Client: What is the target?

Consultant: It is the catalytic subunit of bacterial molybdopterin synthase, an enzyme of molybdenum cofactor synthesis.

Client: Here are the sequences, with the binder numbered sequentially along its chain rather than by an antibody scheme.

Target: MIAEITRAKIDGWRFDLRAHPQPQAGAEVVFTGVVRDTEGGRRIGALVYEHYEGMAQKELEKLALGAAERFGILDLRCVHRVGVIPVHEAAIVVLVRSKHRAEGFAAASWFMDRLKEVVPIWKTGSREA

Starting nanobody: QVQLQESGGGLVQAGGSLRLSCAASGSTLSTNALGWYRQAPGKEREFVAAILINGNTYYADSVKGRFTISRDNAKNTVYLQMNSLKPEDTAVYYCAVHSSDVDRDSYWGQGTQVTVSS

Backbone model:
């Protein structure tokens, strides 16, 4: 598993992104996208994410592999949650492992920017606080 | 500041067609993923169609084969062609700039009513 989409809670590294050892890594960069208590200037209790089933998984994996090739990192693994995601819970966790930190940060940032452009995962609304 | 304005809604008989338009200002559509959503009374807003920056299109199962999303970047406008309309398509339709980022706000239009009578 290089990328996964799930409705389950993903906080606390439940999906064990480090299950595949990477002994060459000198750096790990972890990004956690956490639901904030506001959206569009309004207080909320949850965000709602949906995805285009099948294709979202495929495009997310393609993007993860593309980040590894583009930046020369060792790997990028991620899990994205969909459905109703309460405030303070994680919507996405990304693990980048690289020999040195510079390419790790660059890959993580690029991956997140590109995700919104090419992967069919999106917010469909929010819930009141 | 992005502003979205929907138009083209109205009352139509079942089996008929409508074309919705969404004009954007303050942003270019070529640099944003765009979508159409709808909300029927007493129901949650649901996904209808999206067109991503790479040009790929996606549709909810309930509208596949009947609805077509497109965009005209020169006019900064996204369209939803709705054919073979059914009473269950009755809803307020919203245009949105898609954002998957938890740290960015989404931009939504004010909505346009579509009513399909039997």
């Amino acid at each position: 598993m290089i990328a996964e989409i799930t409705r389950a809670k993903i906080d606390g590294w439940r999906f064990d992104l480090r299950a595949h050892p990477q002994p060459q890594a000198g750096a790990e960069v972890v990004f956690t996208g956490v639901v904030r208590d506001t959206e569009g200037g309004r207080r909320i209790g949850a965000l709602v994410y949906e995805h285009y089933e099948g294709m979202a998984q495929k495009e997310l994996e393609k993007l993860a592999l593309g980040a590894a090739e583009r930046f020369g990192i060792l790997d990028l693994r991620c899990v994205h949650r969909v459905g109703v995601i309460p405030v303070h819970e994680a919507a996405i966790v990304v693990l980048v492992r690289s020999k040195h930190r510079a390419e790790g940060f660059a890959a993580a940032s690029w991956f997140m920017d590109r995700l919104k452009e090419v992967v069919p995962i999106w917010k469909t609304g929010s819930r009141e606080a | 500041q992005v502003q979205l304005q929907e138009s083209g809604g109205g009352l139509v008989q079942a089996g008929g067609s409508l074309r919705l338009s969404c004009a954007a200002s303050g942003s270019t559509l070529s640099t944003n993923a765009l979508g159409w959503y709808r909300q029927a009374p007493g129901k949650e807003r649901e996904f209808v169609a999206a067109i991503l920056i790479n040009g790929n299109t996606y549709y909810a199962d309930s509208v596949k084969g009947r609805f077509t999303i497109s965009r005209d970047n020169a006019k900064n406008t996204v369209y939803l062609q709705m054919n073979s309309l059914k009473p269950e398509d009755t809803a307020v339709y919203y245009c949105a700039v898609h954002s998957s980022d938890v740290d960015r706000d989404s931009y939504w239009g004010q909505g346009t009513q579509v009513t399909v009578s039997s």

Where does it sit?

Consultant: It lies along the target stretch from Lys116 to Thr124, which passes from helix through loop to strand, and reaches the target's Tyr49, Tyr52 and Glu39. CDR2, CDR3 and the framework all take part. Every structure and change in binding here is predicted, not measured. Each round is compared with the reference, the best design so far.

Client: Round one combines N54Y and D101L. In CDR2, Asn54 grazes target Glu117 and Val118. In CDR3, Asp101 has a salt bridge to target Lys116 and a backbone hydrogen bond to Lys123.

Consultant: The pair comes out far behind in the prediction. With no reliable pose, there are no new contacts to read, and this round cannot divide the blame.

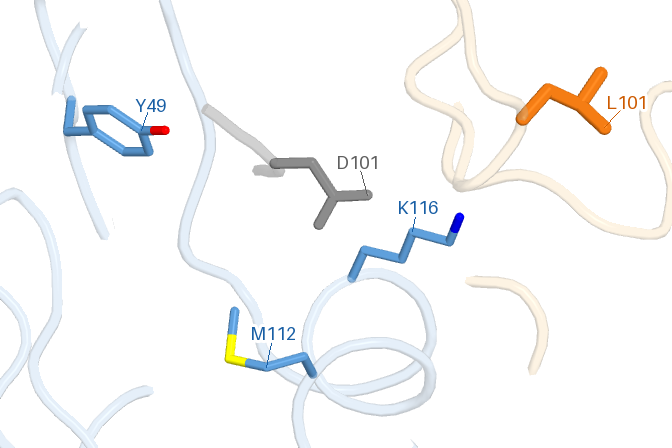
D101L, with the variant laid onto the earlier pose, near target Tyr49, Met112 and Lys116; close-ups show old side chains in gray, new in orange and target residues in blue. These views use one predicted model apiece and draw its polar contacts as dashes; only those that persist from model to model count as bonds in the text.

Client: What about N54Y alone, at that same light contact with target Glu117 and Val118?

Consultant: It ranks far worse, again without a trustworthy pose. Tyrosine here is enough to cause the loss, perhaps because its ring is too bulky for this CDR2 position.

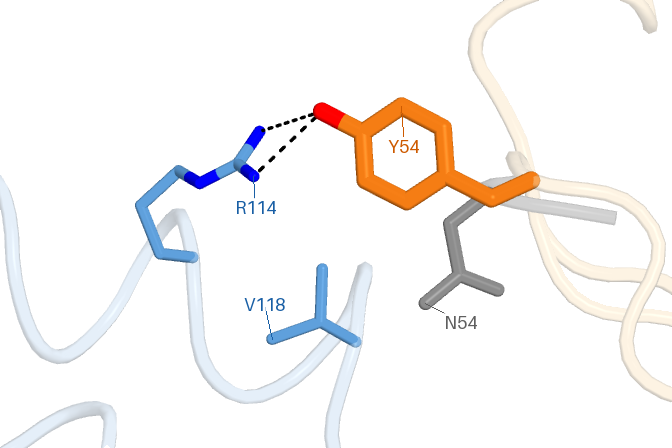
N54Y near target Arg114 and Val118.

Client: Next is H98L. CDR3's His98 rests against target Trp122.

Consultant: This is expected to help greatly, and it becomes the reference. Leu98 rests on the same tryptophan, where a nonpolar side chain probably suits the ring better than polar histidine. Binder Tyr37 gains a hydrogen bond to target Glu50, and binder Phe47 and Tyr59 reach target Tyr52, though binder Ser100 leaves target Lys116.

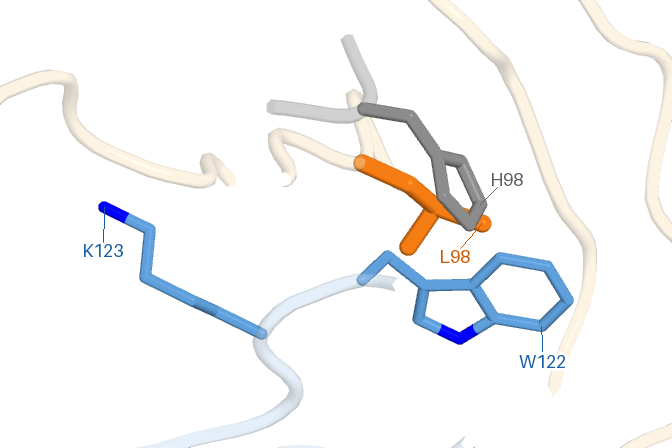
H98L beside target Trp122 and Lys123.

Client: And V102I? Val102, in CDR3, touches target Gly33, Val34 and Tyr49.

Consultant: The prediction hardly moves, so valine stays. Ile102 touches target Val34 and Val35, while binder Ile53 loses its backbone hydrogen bond to target Glu117. The extra carbon seems only to trade contacts.

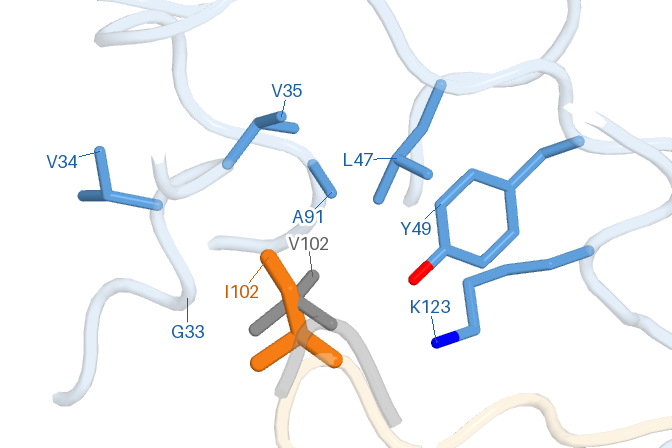
V102I near target Gly33, Val34, Val35 and Tyr49.

Client: Round five pairs Y59W with D105L. Tyr59, in CDR2, bonds through its backbone to target Tyr52. Asp105, in CDR3, lies against target Gly40 and the like-charged Glu39, and hydrogen-bonds to the Gly40 backbone.

Consultant: They rank about level with the reference and are not kept. Trp59 retains the backbone bond, and Leu105 still touches both loop residues. Any relief from charge repulsion may be offset by lost hydrogen bonds, including binder Lys64's to target Tyr52.

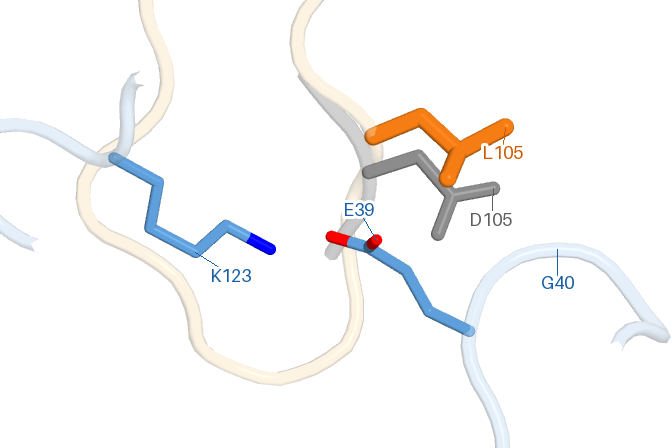
D105L beside target Glu39, Gly40 and Lys123.

Client: What does R104I do? CDR3's Arg104 sits near the like-charged target Lys116 and has a backbone hydrogen bond to Lys123.

Consultant: It makes little predicted difference, and the reference stands. Ile104 only brushes target Glu39, so losing the repulsion and the bond together may be an even exchange.

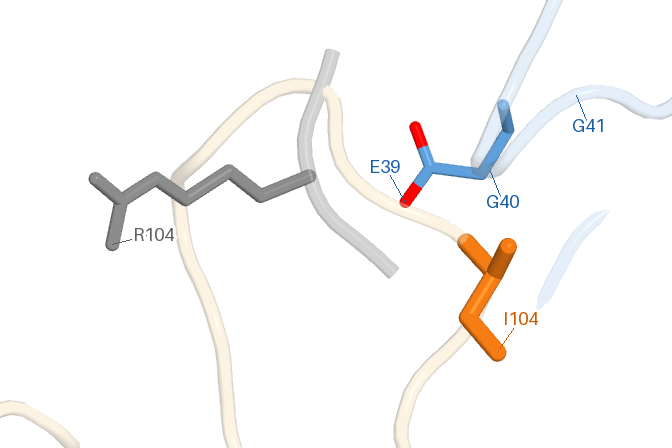
R104I near target Glu39, Gly40 and Gly41, with the old binder laid onto the new pose.

Client: Then L52G. The binder's Leu52, in CDR2, covers target Val118, Val119 and Pro120.

Consultant: That is expected to hurt badly. Gly52 makes no lasting contact, and binder Tyr37 and Phe47 lose target Trp122, although binder Ala33 and Tyr58 move onto it. Leucine probably both buries the nonpolar patch and holds the framework in position.

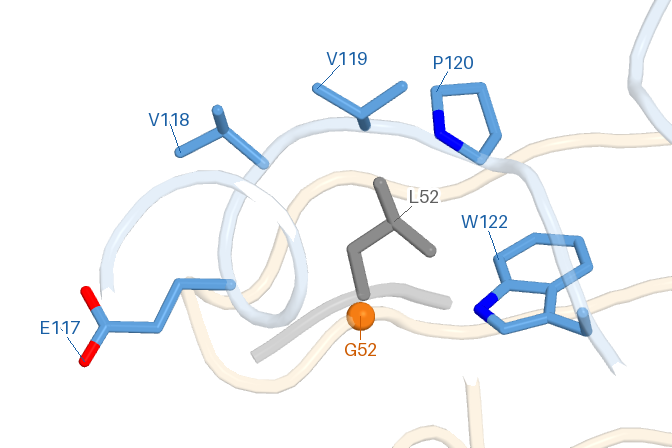
L52G beside target Val118, Val119, Pro120 and Trp122.

Client: How about L98W with V102F? Leu98 meets target Trp122, and Val102 meets target Gly33, Val34 and Tyr49.

Consultant: Together they rank far worse. Trp98 still touches the tryptophan, Phe102 extends to target Ala91 and Ile92, and binder Ser100 loses its backbone bond to target Tyr49. Two large rings may crowd CDR3, but neither is tested alone.

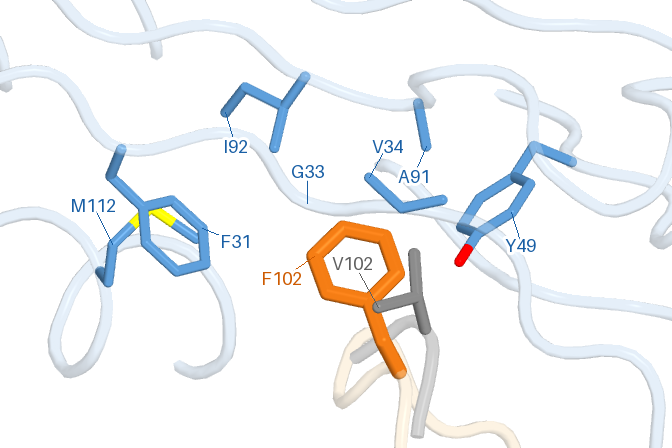
V102F among target Gly33, Tyr49, Ala91 and Ile92.

Client: Round nine has Y58I and D105Y. CDR2's Tyr58 lies on target Tyr52, Met55 and Pro120, while Asp105 borders target Glu39 and Gly40.

Consultant: The prediction puts this well behind. Both new residues touch the same partners, but binder Leu52 loses target Val119 and Pro120, and binder Lys64 loses target Tyr52. The broad ring at 58 may support that neighboring packing, though Tyr105 could also contribute to the loss.

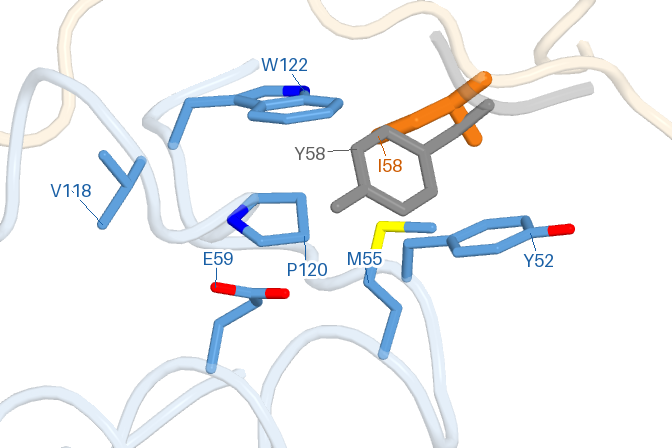
Y58I near target Tyr52, Met55 and Pro120.

Client: Now L52P with V102I, replacing the leucine on target Val118 through Pro120 and the valine by target Gly33, Val34 and Tyr49.

Consultant: It ranks much worse. Pro52 merely skims the target, Ile102 touches target Val34, Val35 and Tyr49, and binder Tyr37 and Phe47 again lose target Trp122. Since V102I alone is neutral, proline is the likelier cause, being short and restricting the backbone.

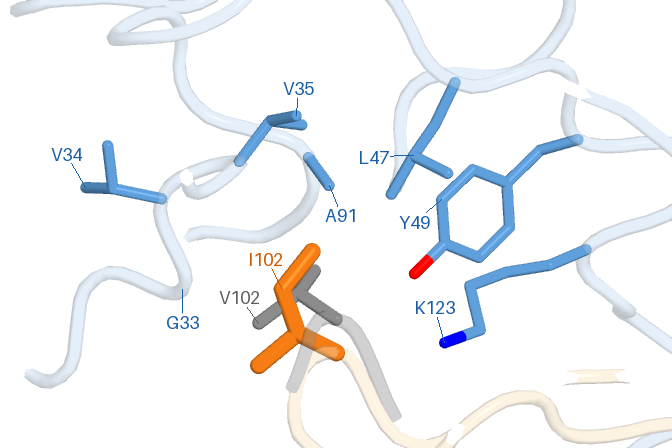
V102I near target Val34, Val35 and Tyr49.

Client: What of S99A and V102D? Ser99, in CDR3, pairs backbone to backbone with target Lys123, and Val102 still touches target Gly33, Val34 and Tyr49.

Consultant: This comes out ahead in the prediction, and both carry forward. Ala99 keeps the pairing, which needs no hydroxyl. Asp102 lightly touches target Val34, Arg36 and Lys123, and may suit those two positive charges. Binder Ser100 regains target Lys116, though binder Ser100 and Ile53 each lose a backbone bond. The credit cannot be split.

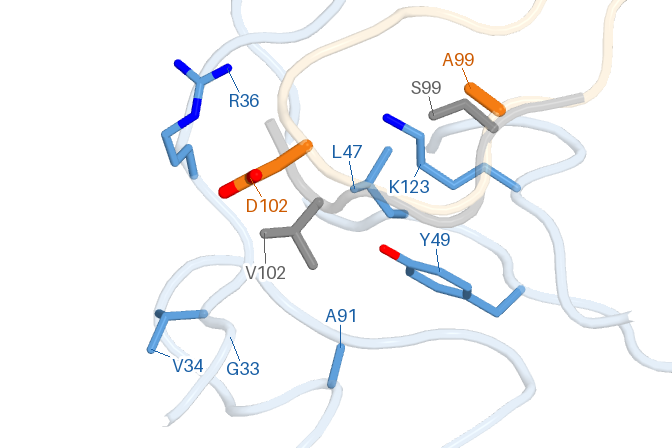
V102D and S99A near target Val34, Arg36 and Lys123.

Client: Next come Y59F and D101Q. Tyr59 has its backbone bond to target Tyr52, and Asp101 its salt bridge to target Lys116 and backbone bond to Lys123.

Consultant: The ranking is essentially unchanged, so neither is adopted. Phe59 keeps its bond, and Gln101 hydrogen-bonds to target Tyr49 instead. Binder Asp103 takes over from Arg104 in bonding to target Lys123. The salt bridge appears replaceable.

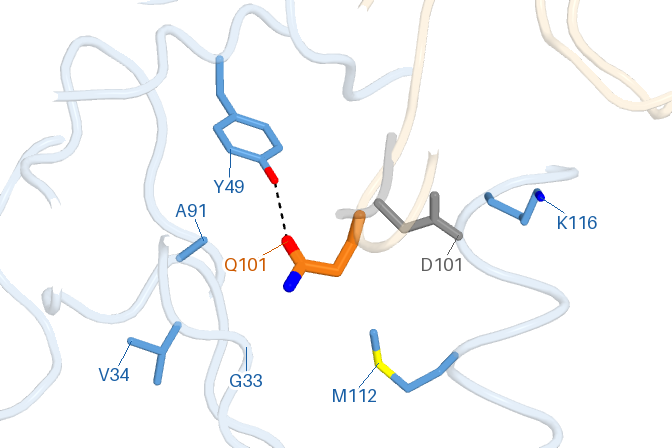
D101Q near target Tyr49, Met112 and Lys116.

Client: And D102Y, where Asp102 is just within reach of target Val34, Arg36 and Lys123?

Consultant: It is expected to hurt. Tyr102 lies against target Gly33 and Ala91 and makes a backbone hydrogen bond to Arg36, yet that added contact does not pay. Bulk or the lost negative charge may be the cost.

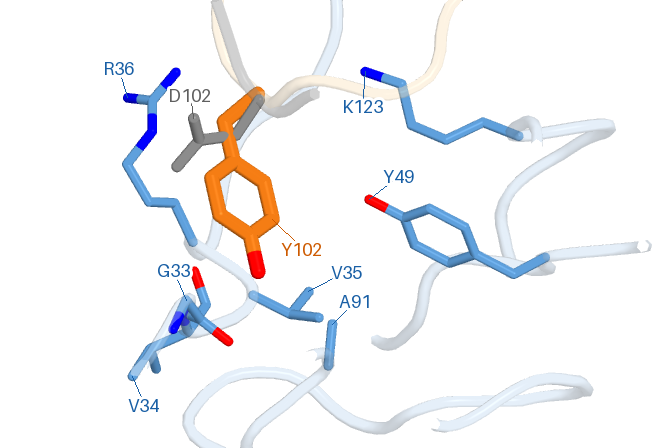
D102Y near target Gly33, Arg36 and Ala91.

Client: What about I53F? CDR2's Ile53 leans on target Glu117.

Consultant: It ranks alongside the reference, which stays. Phe53 leans on the same glutamate and restores the backbone bond, while binder Thr31 and Leu52 also reach it. The contacts don't explain why this brings no gain.

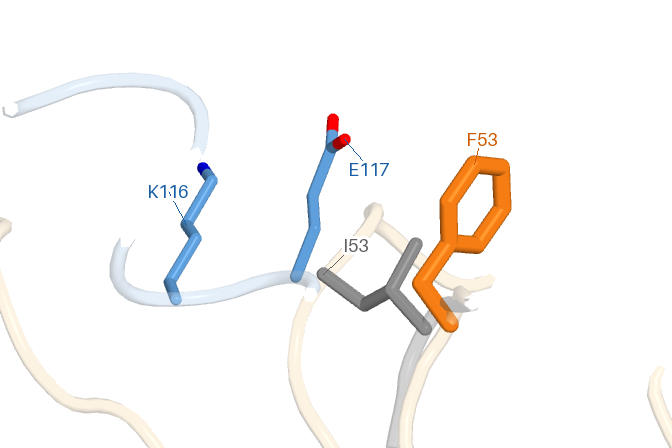
I53F beside target Lys116 and Glu117.

Client: Round fifteen combines D101V and R104D. Asp101 forms the salt bridge with target Lys116, and both it and Arg104 have backbone bonds to target Lys123.

Consultant: The pair ranks better and becomes the reference. Val101 nestles against target Tyr49, His80 and Ile92, and Asp104 keeps the backbone bond. Binder Ile53 and Asp103 now touch target Lys116, and binder Asp102 reaches target Phe31. Plausibly valine fills a largely nonpolar recess while the new acid suits the nearby lysines, but their shares are unknown.

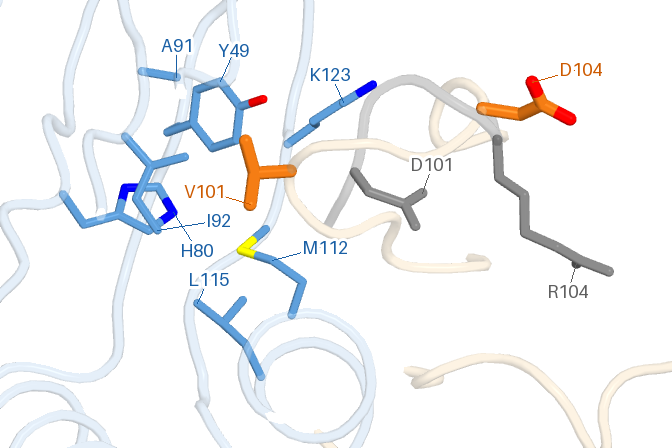
D101V and R104D with target Tyr49, His80, Ile92 and Lys123.

Client: Then Y59W with L98I, at the backbone bond to target Tyr52 and the contact with target Trp122?

Consultant: They fall far behind in the prediction. Both contacts persist, but binder Tyr37 leaves target Glu50 for Thr124, and binder Phe47 loses target Tyr52. Y59W is tolerated in round five's pairing, so suspicion falls on isoleucine, whose branch near the backbone may fit less well than leucine's.

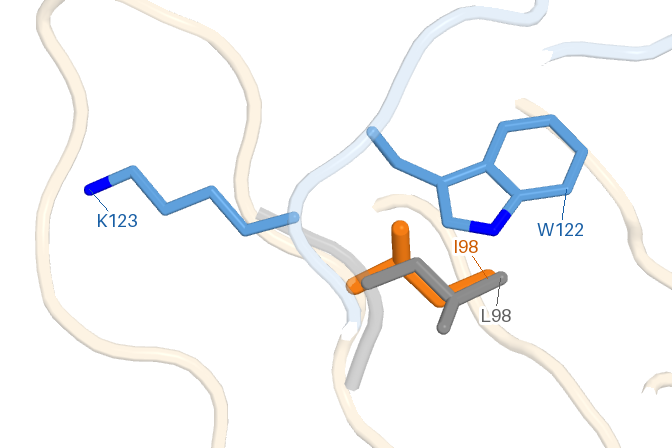
L98I beside target Trp122 and Lys123.

Client: And L98G, removing the side chain that rests on target Trp122?

Consultant: A large loss is predicted. Gly98 only grazes target Lys116, Ile121 and Trp122, and the pose shifts. Hydrogen bonds from binder Tyr37 to target Glu50 and from binder Asn54 to target Glu117 disappear. Leucine seems to anchor the wider interface.

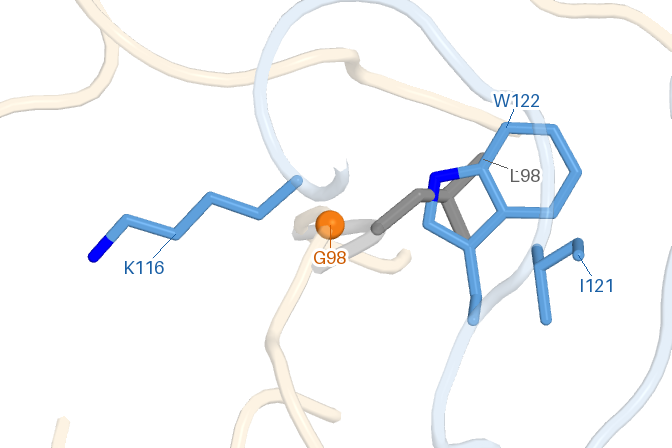
L98G near target Lys116, Ile121 and Trp122, with the old binder laid onto the new pose.

Client: What about L52M and D105N? Leu52 covers target Val118 through Pro120, and Asp105 touches the like-charged target Glu39.

Consultant: They come out roughly even with the reference and are not kept. Met52 covers the same patch plus target Glu117, suggesting that another long nonpolar side chain can serve. Asn105 stays against target Glu39 and adds a backbone hydrogen bond, with no evident benefit from dropping the charge.

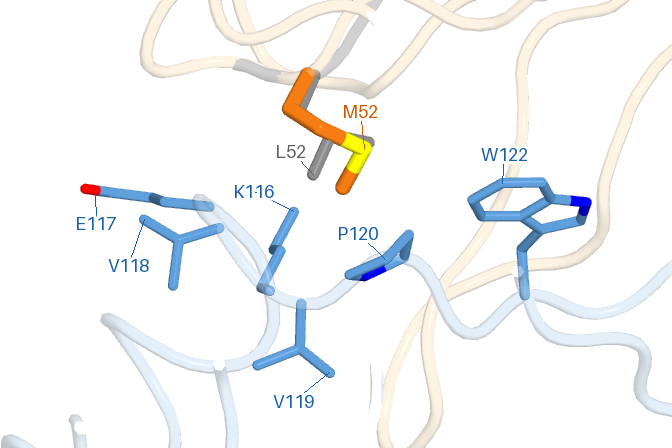
L52M along target Glu117, Val118, Val119 and Pro120.

Client: Which design is best overall?

Consultant: Round fifteen's, carrying H98L, S99A, D101V, V102D and R104D. It ranks far better than the start, with a confidently predicted interface.

Final nanobody: QVQLQESGGGLVQAGGSLRLSCAASGSTLSTNALGWYRQAPGKEREFVAAILINGNTYYADSVKGRFTISRDNAKNTVYLQMNSLKPEDTAVYYCAVLASVDDDDSYWGQGTQVTVSS

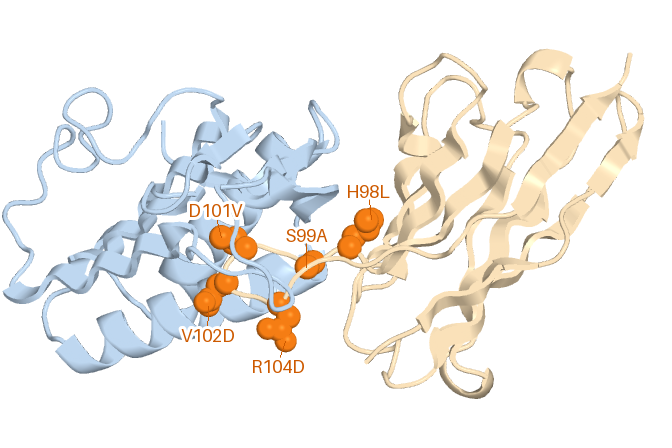
The whole final complex, with the target pale blue, the binder pale orange and side chains that differ from the start as orange spheres.

Client: So what does this target want from a binder?

Consultant: The predictions favor nonpolar side chains of the proper shape along target Val118 through Trp122. That means leucine at binder position 98, flanked on the tryptophan by framework Tyr37 and Phe47, and leucine or perhaps methionine at binder position 52. They also favor keeping binder Tyr58 over target Tyr52, Met55 and Pro120, and binder Asn54 by target Glu117.

In CDR3, they favor backbone bonds to target Lys123, valine at binder position 101 against target Tyr49, His80 and Ile92, and aspartates at binder positions 102 and 104 near the target's basic residues, though these gains come from paired substitutions. Binder positions 53, 59 and 105 look more tolerant, with no gain seen there.

The predictions count against glycine at binder positions 52 or 98 and tyrosine at 54 or 102. On paired evidence only, they also disfavor proline at 52, isoleucine at 58, and isoleucine or tryptophan at 98.